Editing a nanobody against a Rhodobacterales nickel transporter

The target was a nickel transporter from Rhodobacterales, possibly one domain of it: MIDWTRVAELRSEIGEDDFAEVIVLFLEEADEVIARLRLGDRTRLAHDLHFLKGSALNIGLSGLAQLCHEGERACTSGQAPLVDLDNLLACHDQSRIQFCAGLATQERQIRNSAKASSPVMSR

The starting nanobody, numbered sequentially rather than by an antibody scheme, was: EVQLVESGGGQVETGGSLRLSCQASGSDFEELWLAWFRQRPGKEREFVATIIGPPPRSTYGSSVKGRFTISRDNAKSTVYLQMNSLKPEDTAVYYCYAMEGLGSSWGQGTQVTVSS

A model of the two together, with the target as the first chain:
Amino acid sequence: MIDWTRVAELRSEIGEDDFAEVIVLFLEEADEVIARLRLGDRTRLAHDLHFLKGSALNIGLSGLAQLCHEGERACTSGQAPLVDLDNLLACHDQSRIQFCAGLATQERQIRNSAKASSPVMSR
Amino acid sequence: EVQLVESGGGQVETGGSLRLSCQASGSDFEELWLAWFRQRPGKEREFVATIIGPPPRSTYGSSVKGRFTISRDNAKSTVYLQMNSLKPEDTAVYYCYAMEGLGSSWGQGTQVTVSS
Repeated sequence: MIDWTRVAELRSEIGEDDFAEVIVLFLEEADEVIARLRLGDRTRLAHDLHFLKGSALNIGLSGLAQLCHEGERACTSGQAPLVDLDNLLACHDQSRIQFCAGLATQERQIRNSAKASSPVMSR
Repeated sequence: EVQLVESGGGQVETGGSLRLSCQASGSDFEELWLAWFRQRPGKEREFVATIIGPPPRSTYGSSVKGRFTISRDNAKSTVYLQMNSLKPEDTAVYYCYAMEGLGSSWGQGTQVTVSS
């Protein structure tokens, strides 16, 4: 569902001070596509799935990325009407909950590690 | 594999401007997540700016907000960093960064030196 190794790599590259803003940027981008799909708009389905796959891969939403990839392939093979948007939307919603909860846990762990390093007297 | 080539670095006075360019090759440019990072003397590398889209959306590190602008030209496979109101603390090696899926690439960096 979530590639937490990818999330950690992104956090390390961006840095703690700016990570949240970058994550919000990617989530907002994904949310716009999801909103159109939730209304049943299939007019740009192949393009939307391709775009959503890229956004999901960048922030480690690996389950969503896999479903987007499968749907994109179905569109290319003339099977666009068979793409299961309900399953894709459910995967997105669950992934978003797990992702945000996991980020909150990581922030607490980072904060706790900083506190723990303070009690040890150095020479 | 994505190759990145930066240009446009140099020496400039405080308050001046520079425009950095980064040309990408070896991949579909529109699928790349693009960013600029920098490494100031004696510091760890830090985030400067990123752009995603379409429609284009960007965000900036707090130390450069309002002074720097990231942009892209898909026809030229190029991402730019316009740096205005430069300060001595902007002196750094500036790196272009690209990611596609699980692969990432860094440019070799271009030096920007801002004199008092």

All structures and binding outcomes here were computed, and none was measured.

In round 1, with I52N, R57G and Y97W, predicted binding weakened sharply. Binder Ile52 had rested against target Leu25, Phe26 and Glu29, while binder Arg57 formed a salt bridge to target Glu32 and binder Tyr97 hydrogen-bonded to target Glu13. The variant could not be placed reliably, perhaps because hydrophobic cover and charge pairing were removed together.

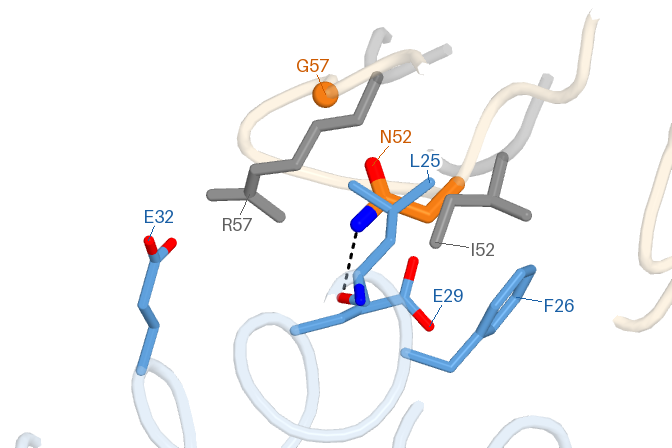
I52N and R57G near target Leu25, Phe26, Glu29 and Glu32, with old side chains gray, new ones orange and target residues blue. These views use one predicted model apiece and draw its polar contacts as dashes; the text follows the consensus of the predictions, so the two can differ.

For the P55L variant in round 2, predicted affinity rose, and it became the template, the design carried forward. The new CDR2 leucine only grazed target Glu32, so removing proline may have helped by letting the loop resettle. Binder Arg57 gained a salt bridge to target Glu29 and binder Leu102 met target Leu57, although binder Tyr97 lost its hold on target Glu13.

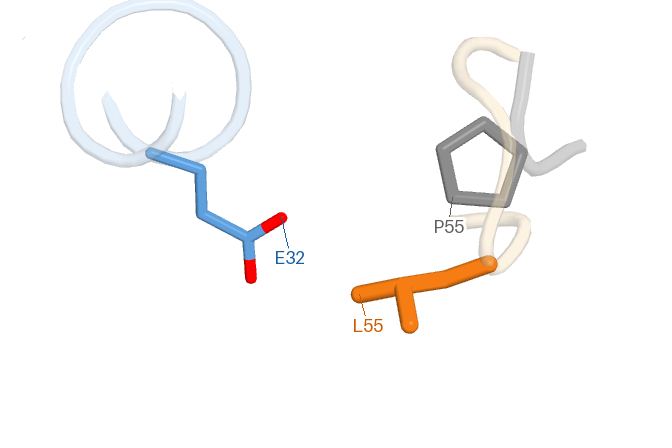
P55L beside target Glu32.

In round 3, modelled engagement by the R57I, M99F and L102R variant waned. Isoleucine at binder position 57 still touched target Leu25 but could not replace arginine's salt bridges to target Glu28, Glu29 and Glu32. In the binder's CDR3, Phe99 kept methionine's partners, while Arg102 gave up target Leu57. Either loss could have mattered.

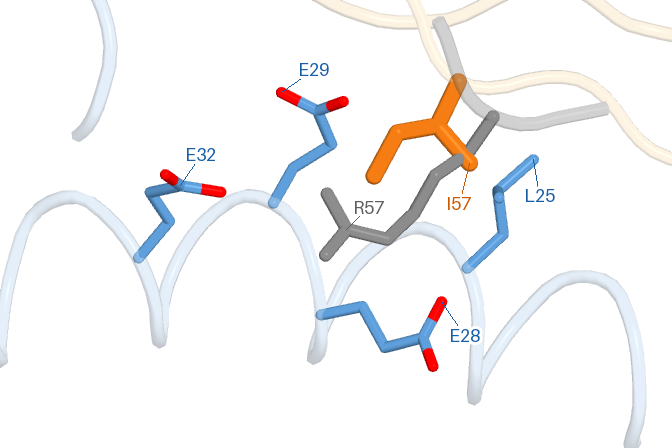
R57I with target Leu25, Glu28, Glu29 and Glu32.

Where R57L and T59K were made in round 4, computed affinity slipped. Binder Lys59 traded threonine's hydrogen bond for salt bridges to target Asp18 and Glu21, but those made by binder Arg57 and Lys65 disappeared. Positive charge apparently could not simply be moved along this acidic surface.

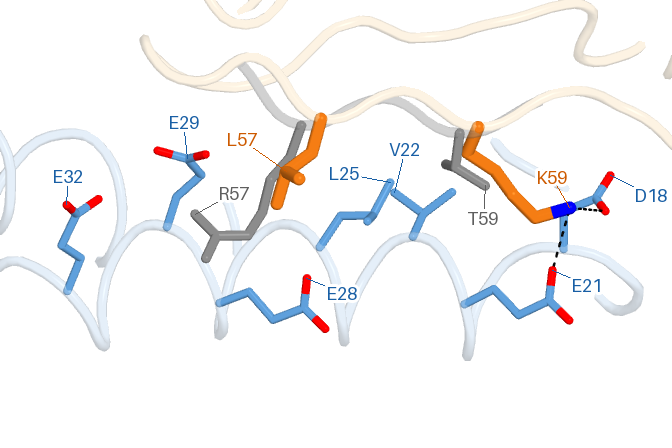
T59K and R57L along target Asp18, Glu21, Leu25 and Glu28.

When P54K, R57F and L102F were applied in round 5, expected binding went down steeply. The edits removed binder Arg57's charge and enlarged the side chain facing target Leu57. No dependable binding arrangement emerged, so the damage could not be traced to particular contacts.

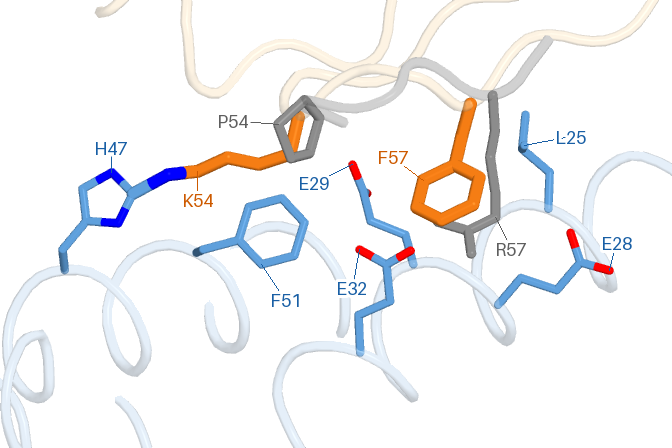
R57F and P54K near target Glu28, Glu29, Glu32 and Phe51.

Introducing G53S, S58P and G101L in round 6 greatly decreased predicted affinity. The original residues had only brushed the target, and the variant's placement was uncertain, so contacts explained little. Replacing glycines and adding proline restricts the backbone, which may have distorted the loops.

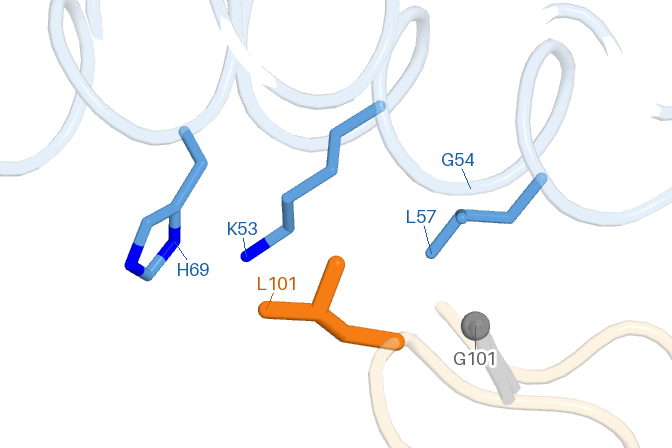
G101L near target Lys53, Gly54, Leu57 and His69.

With G53D and L55I in round 7, modelled binding weakened. Both CDR2 positions touched the target only lightly before and after. Binder Asp53, however, brought a negative charge near target Glu29, making repulsion a plausible cause.

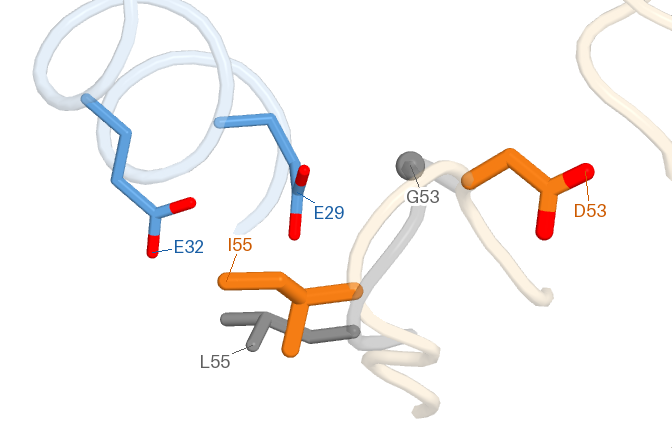
G53D and L55I beside target Glu29 and Glu32.

For the E31D, I52M and P54L variant in round 8, predicted affinity rose, and all three edits entered the template. Where proline had only skimmed target Glu29, binder Leu54 made a backbone hydrogen bond to it and lay against target Glu32 and Phe51. Unlike proline, leucine has a backbone NH to donate. Binder Met52 kept isoleucine's partners, while the shorter Asp31 lost hydrogen bonds to target His47 and His50. The contacts suggested a role for P54L, but it was not tested alone.

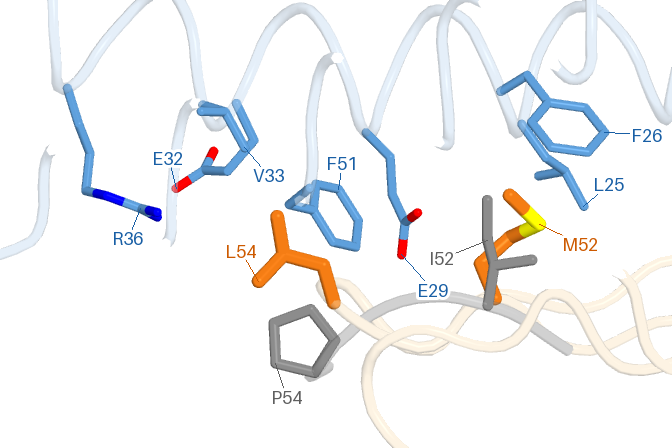
I52M and P54L with target Leu25, Phe26, Glu29, Glu32 and Phe51.

In round 9, computed engagement by the S58A, T59L and Y97A variant waned markedly. Binder Leu59 still covered target Glu21, Val22 and Leu25 but lacked the hydroxyl that had bonded to Glu21. The alanines erased only faint contacts, though binder Met99 also withdrew from target Arg6 and Asn58. Covering a carboxylate without offering a polar partner may have been costly.

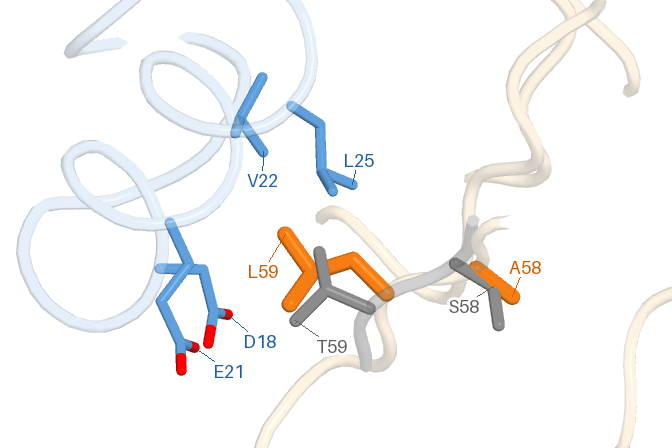
T59L and S58A near target Asp18, Glu21, Val22 and Leu25.

Where E30S, W33E and M52S were made in round 10, expected affinity slipped. Binder Trp33 had covered target Leu10, Ile14 and Phe26, and binder Met52 had covered target Leu25 and Phe26. The nanobody now docked differently, its Glu33 pairing with target Arg96 and its Ser52 finding no steady partner. Polar replacements probably suited the original hydrophobic patch poorly.

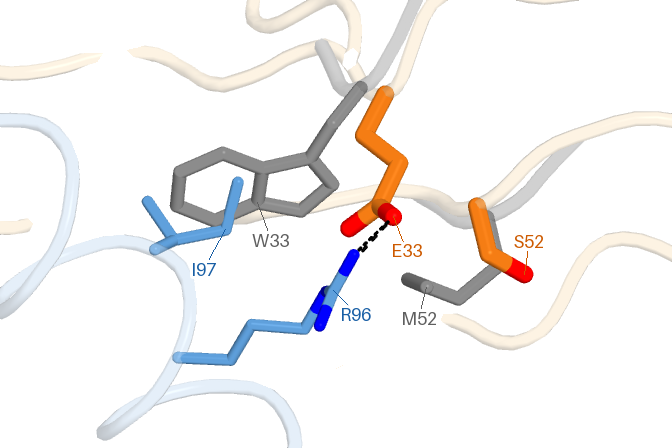
W33E and M52S with target Arg96 and Ile97, the old binder overlaid on the new pose.

When E30D and W33V were applied in round 11, predicted binding went up, and both edits joined the template. Binder position 30 had no stable contact either way. The smaller Val33 in CDR1 retained only target Phe26, which binder Met99 now also reached as it left target Arg6. Valine may have preserved hydrophobic character while making room for the methionine.

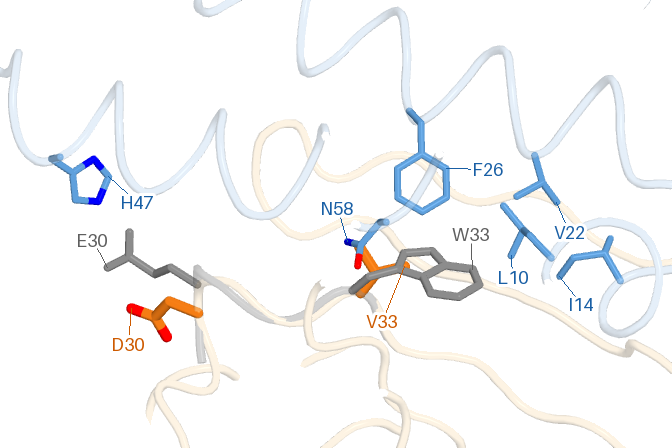
W33V and E30D with target Leu10, Ile14, Phe26 and His47.

Introducing P56G in round 12 left modelled affinity essentially unchanged, and the template kept its proline. Both residues merely grazed target Glu29, suggesting that this side chain contributed little.

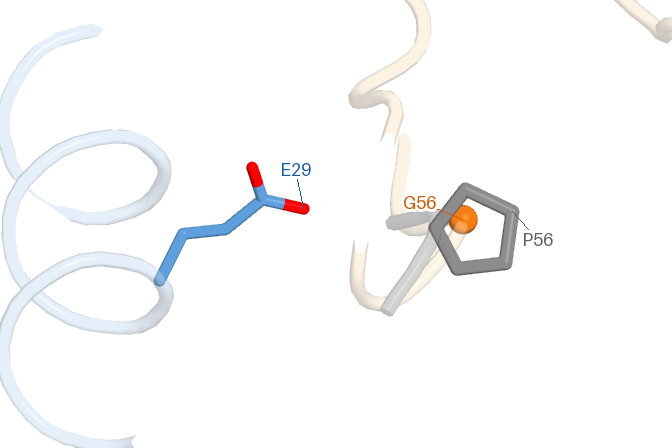
P56G beside target Glu29.

With L54I, T59K and G101N in round 13, predicted binding weakened greatly. Binder Ile54 kept its backbone bond and its contact with target Phe51 but no longer pressed against target Glu29 and Glu32. Binder Lys59 gained salt bridges while leaving target Val22 and Leu25, and binder Asn101 lost glycine's backbone bond to target Asn58. The new charge pairs apparently could not repay the poorer fit.

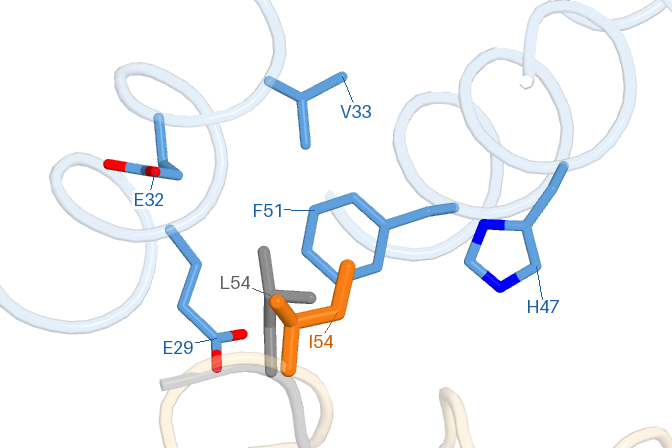
L54I near target Glu29, Glu32 and Phe51.

For the M99R and G101I variant in round 14, computed affinity fell steeply. Binder Met99 had nestled against target Leu10, Phe26 and Asn58. Arginine instead paired with target Glu9 and Glu13, close to the like charge of target Arg6. Binder Ile101 took over the contact with target Leu57 from binder Leu102 but lost the backbone bond to target Asn58. Salt bridges again seemed a poor exchange for close packing.

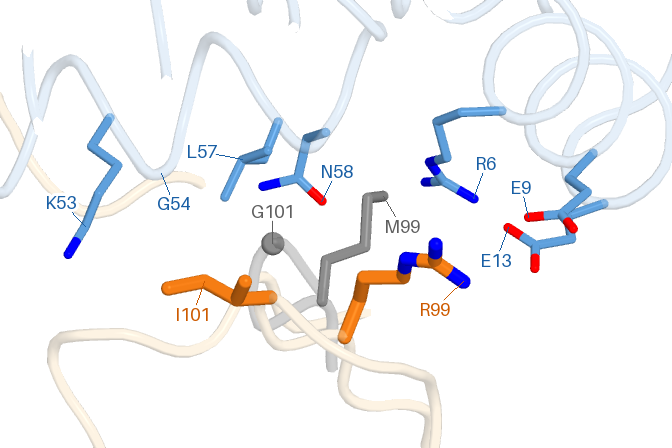
M99R and G101I with target Arg6, Glu9, Glu13, Leu57 and Asn58.

When M52A was applied in round 15, expected binding went down sharply. Alanine still touched target Leu25 and Glu29 but could not reach target Phe26. Because this edit stood alone, it gave good evidence that binder position 52 needed a larger hydrophobic side chain, probably to cover that ring.

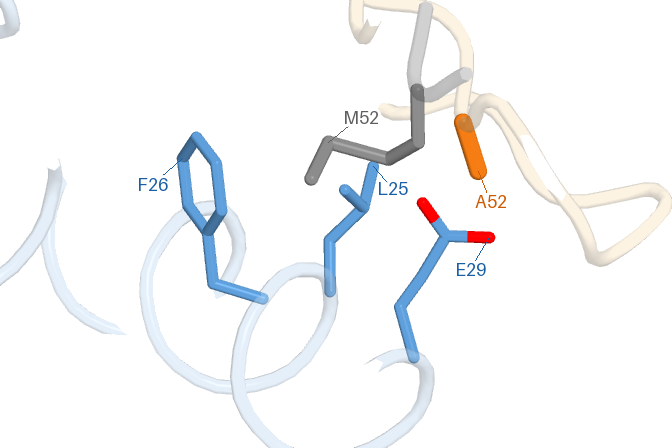
M52A facing target Leu25, Phe26 and Glu29.

Introducing L55Y and T59I in round 16 greatly decreased predicted affinity. Binder Tyr55 added a hydrogen bond to target Glu32 but lost leucine's packing against target Glu28 and Glu29. Binder Ile59 kept threonine's neighbours, yet target Glu21 lost both that hydroxyl partner and its salt bridge to binder Lys65. As in round 9, the stranded carboxylate was a likely penalty.

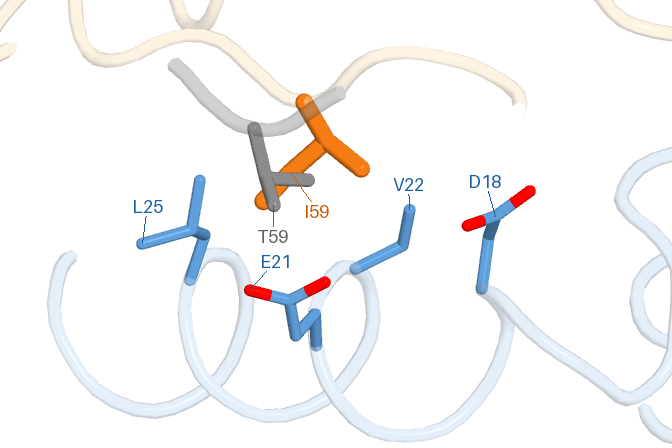
T59I near target Asp18, Glu21, Val22 and Leu25.

With G53R, P56G and E100H in round 17, modelled binding improved, and the variant became the template. Binder Arg53 kept glycine's backbone bond to target Glu29 and added a salt bridge there. It also lay against target Phe51 and hydrogen-bonded to that residue's backbone and to target Ser55. Binder Gly56 and His100 made little or no contact, and P56G alone had been neutral. Arginine was thus the likeliest contributor, although its effect was not isolated.

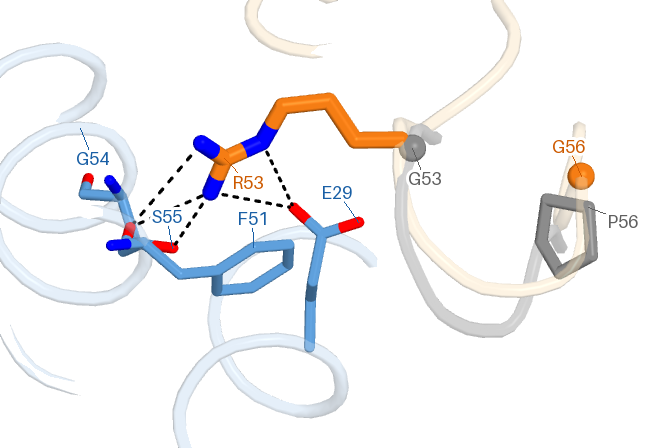
G53R and P56G with target Glu29, Phe51, Gly54 and Ser55.

In round 18, predicted engagement by the L55Q, T59S and G101S variant waned. Binder Ser59 preserved the hydrogen bond to target Glu21 but, lacking threonine's methyl group, lost target Val22 and Leu25. Binder Ser101 gave up the backbone bond to target Asn58, while binder position 55 stayed peripheral. Both losses may have contributed.

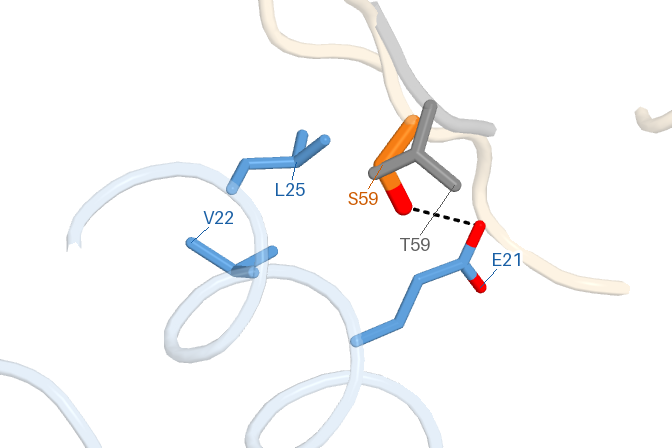
T59S beside target Glu21, Val22 and Leu25.

The best design overall came from round 17 and was predicted to bind far better than the start, with a confidently modelled interface. It carried E30D, E31D, W33V, I52M, G53R, P54L, P55L, P56G and E100H: EVQLVESGGGQVETGGSLRLSCQASGSDFDDLVLAWFRQRPGKEREFVATIMRLLGRSTYGSSVKGRFTISRDNAKSTVYLQMNSLKPEDTAVYYCYAMHGLGSSWGQGTQVTVSS

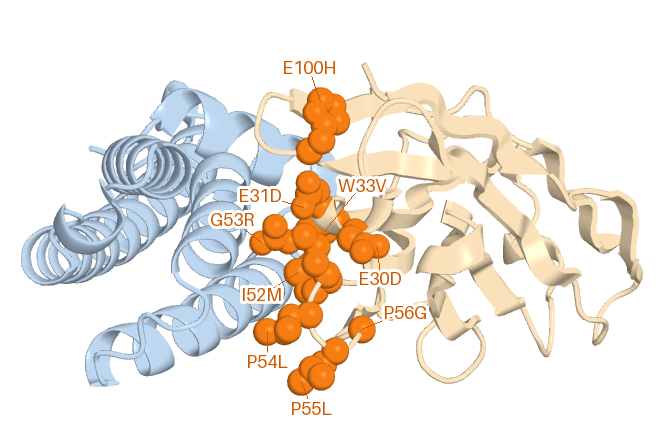
The final complex, with the target pale blue, the binder pale orange and side chains that differ from the start as orange spheres.

The predictions favored hydrophobic cover for the exposed nonpolar residues of the target's helices. Binder Met52 supplied the reach to target Leu25 and Phe26, with a compact Val33 and a flexible Met99 from the binder also meeting that ring. The binder's framework Phe37 and Phe47 covered target Ile14, and its Leu102 covered target Leu57.

Around this core they favored well-placed polar partners: binder Arg53 and Arg57 for target Glu29 and Glu28, and binder Thr59, whose hydroxyl and methyl groups suited target Glu21 and its nonpolar neighbours. Binder Leu54 and Gly101 provided backbone bonds to target Glu29 and Asn58. The predictions disfavored a small residue at binder position 52, as well as every combination that replaced binder Arg57, Thr59 or Gly101, put an acid at position 53, or introduced charge at positions 33, 99 or 102.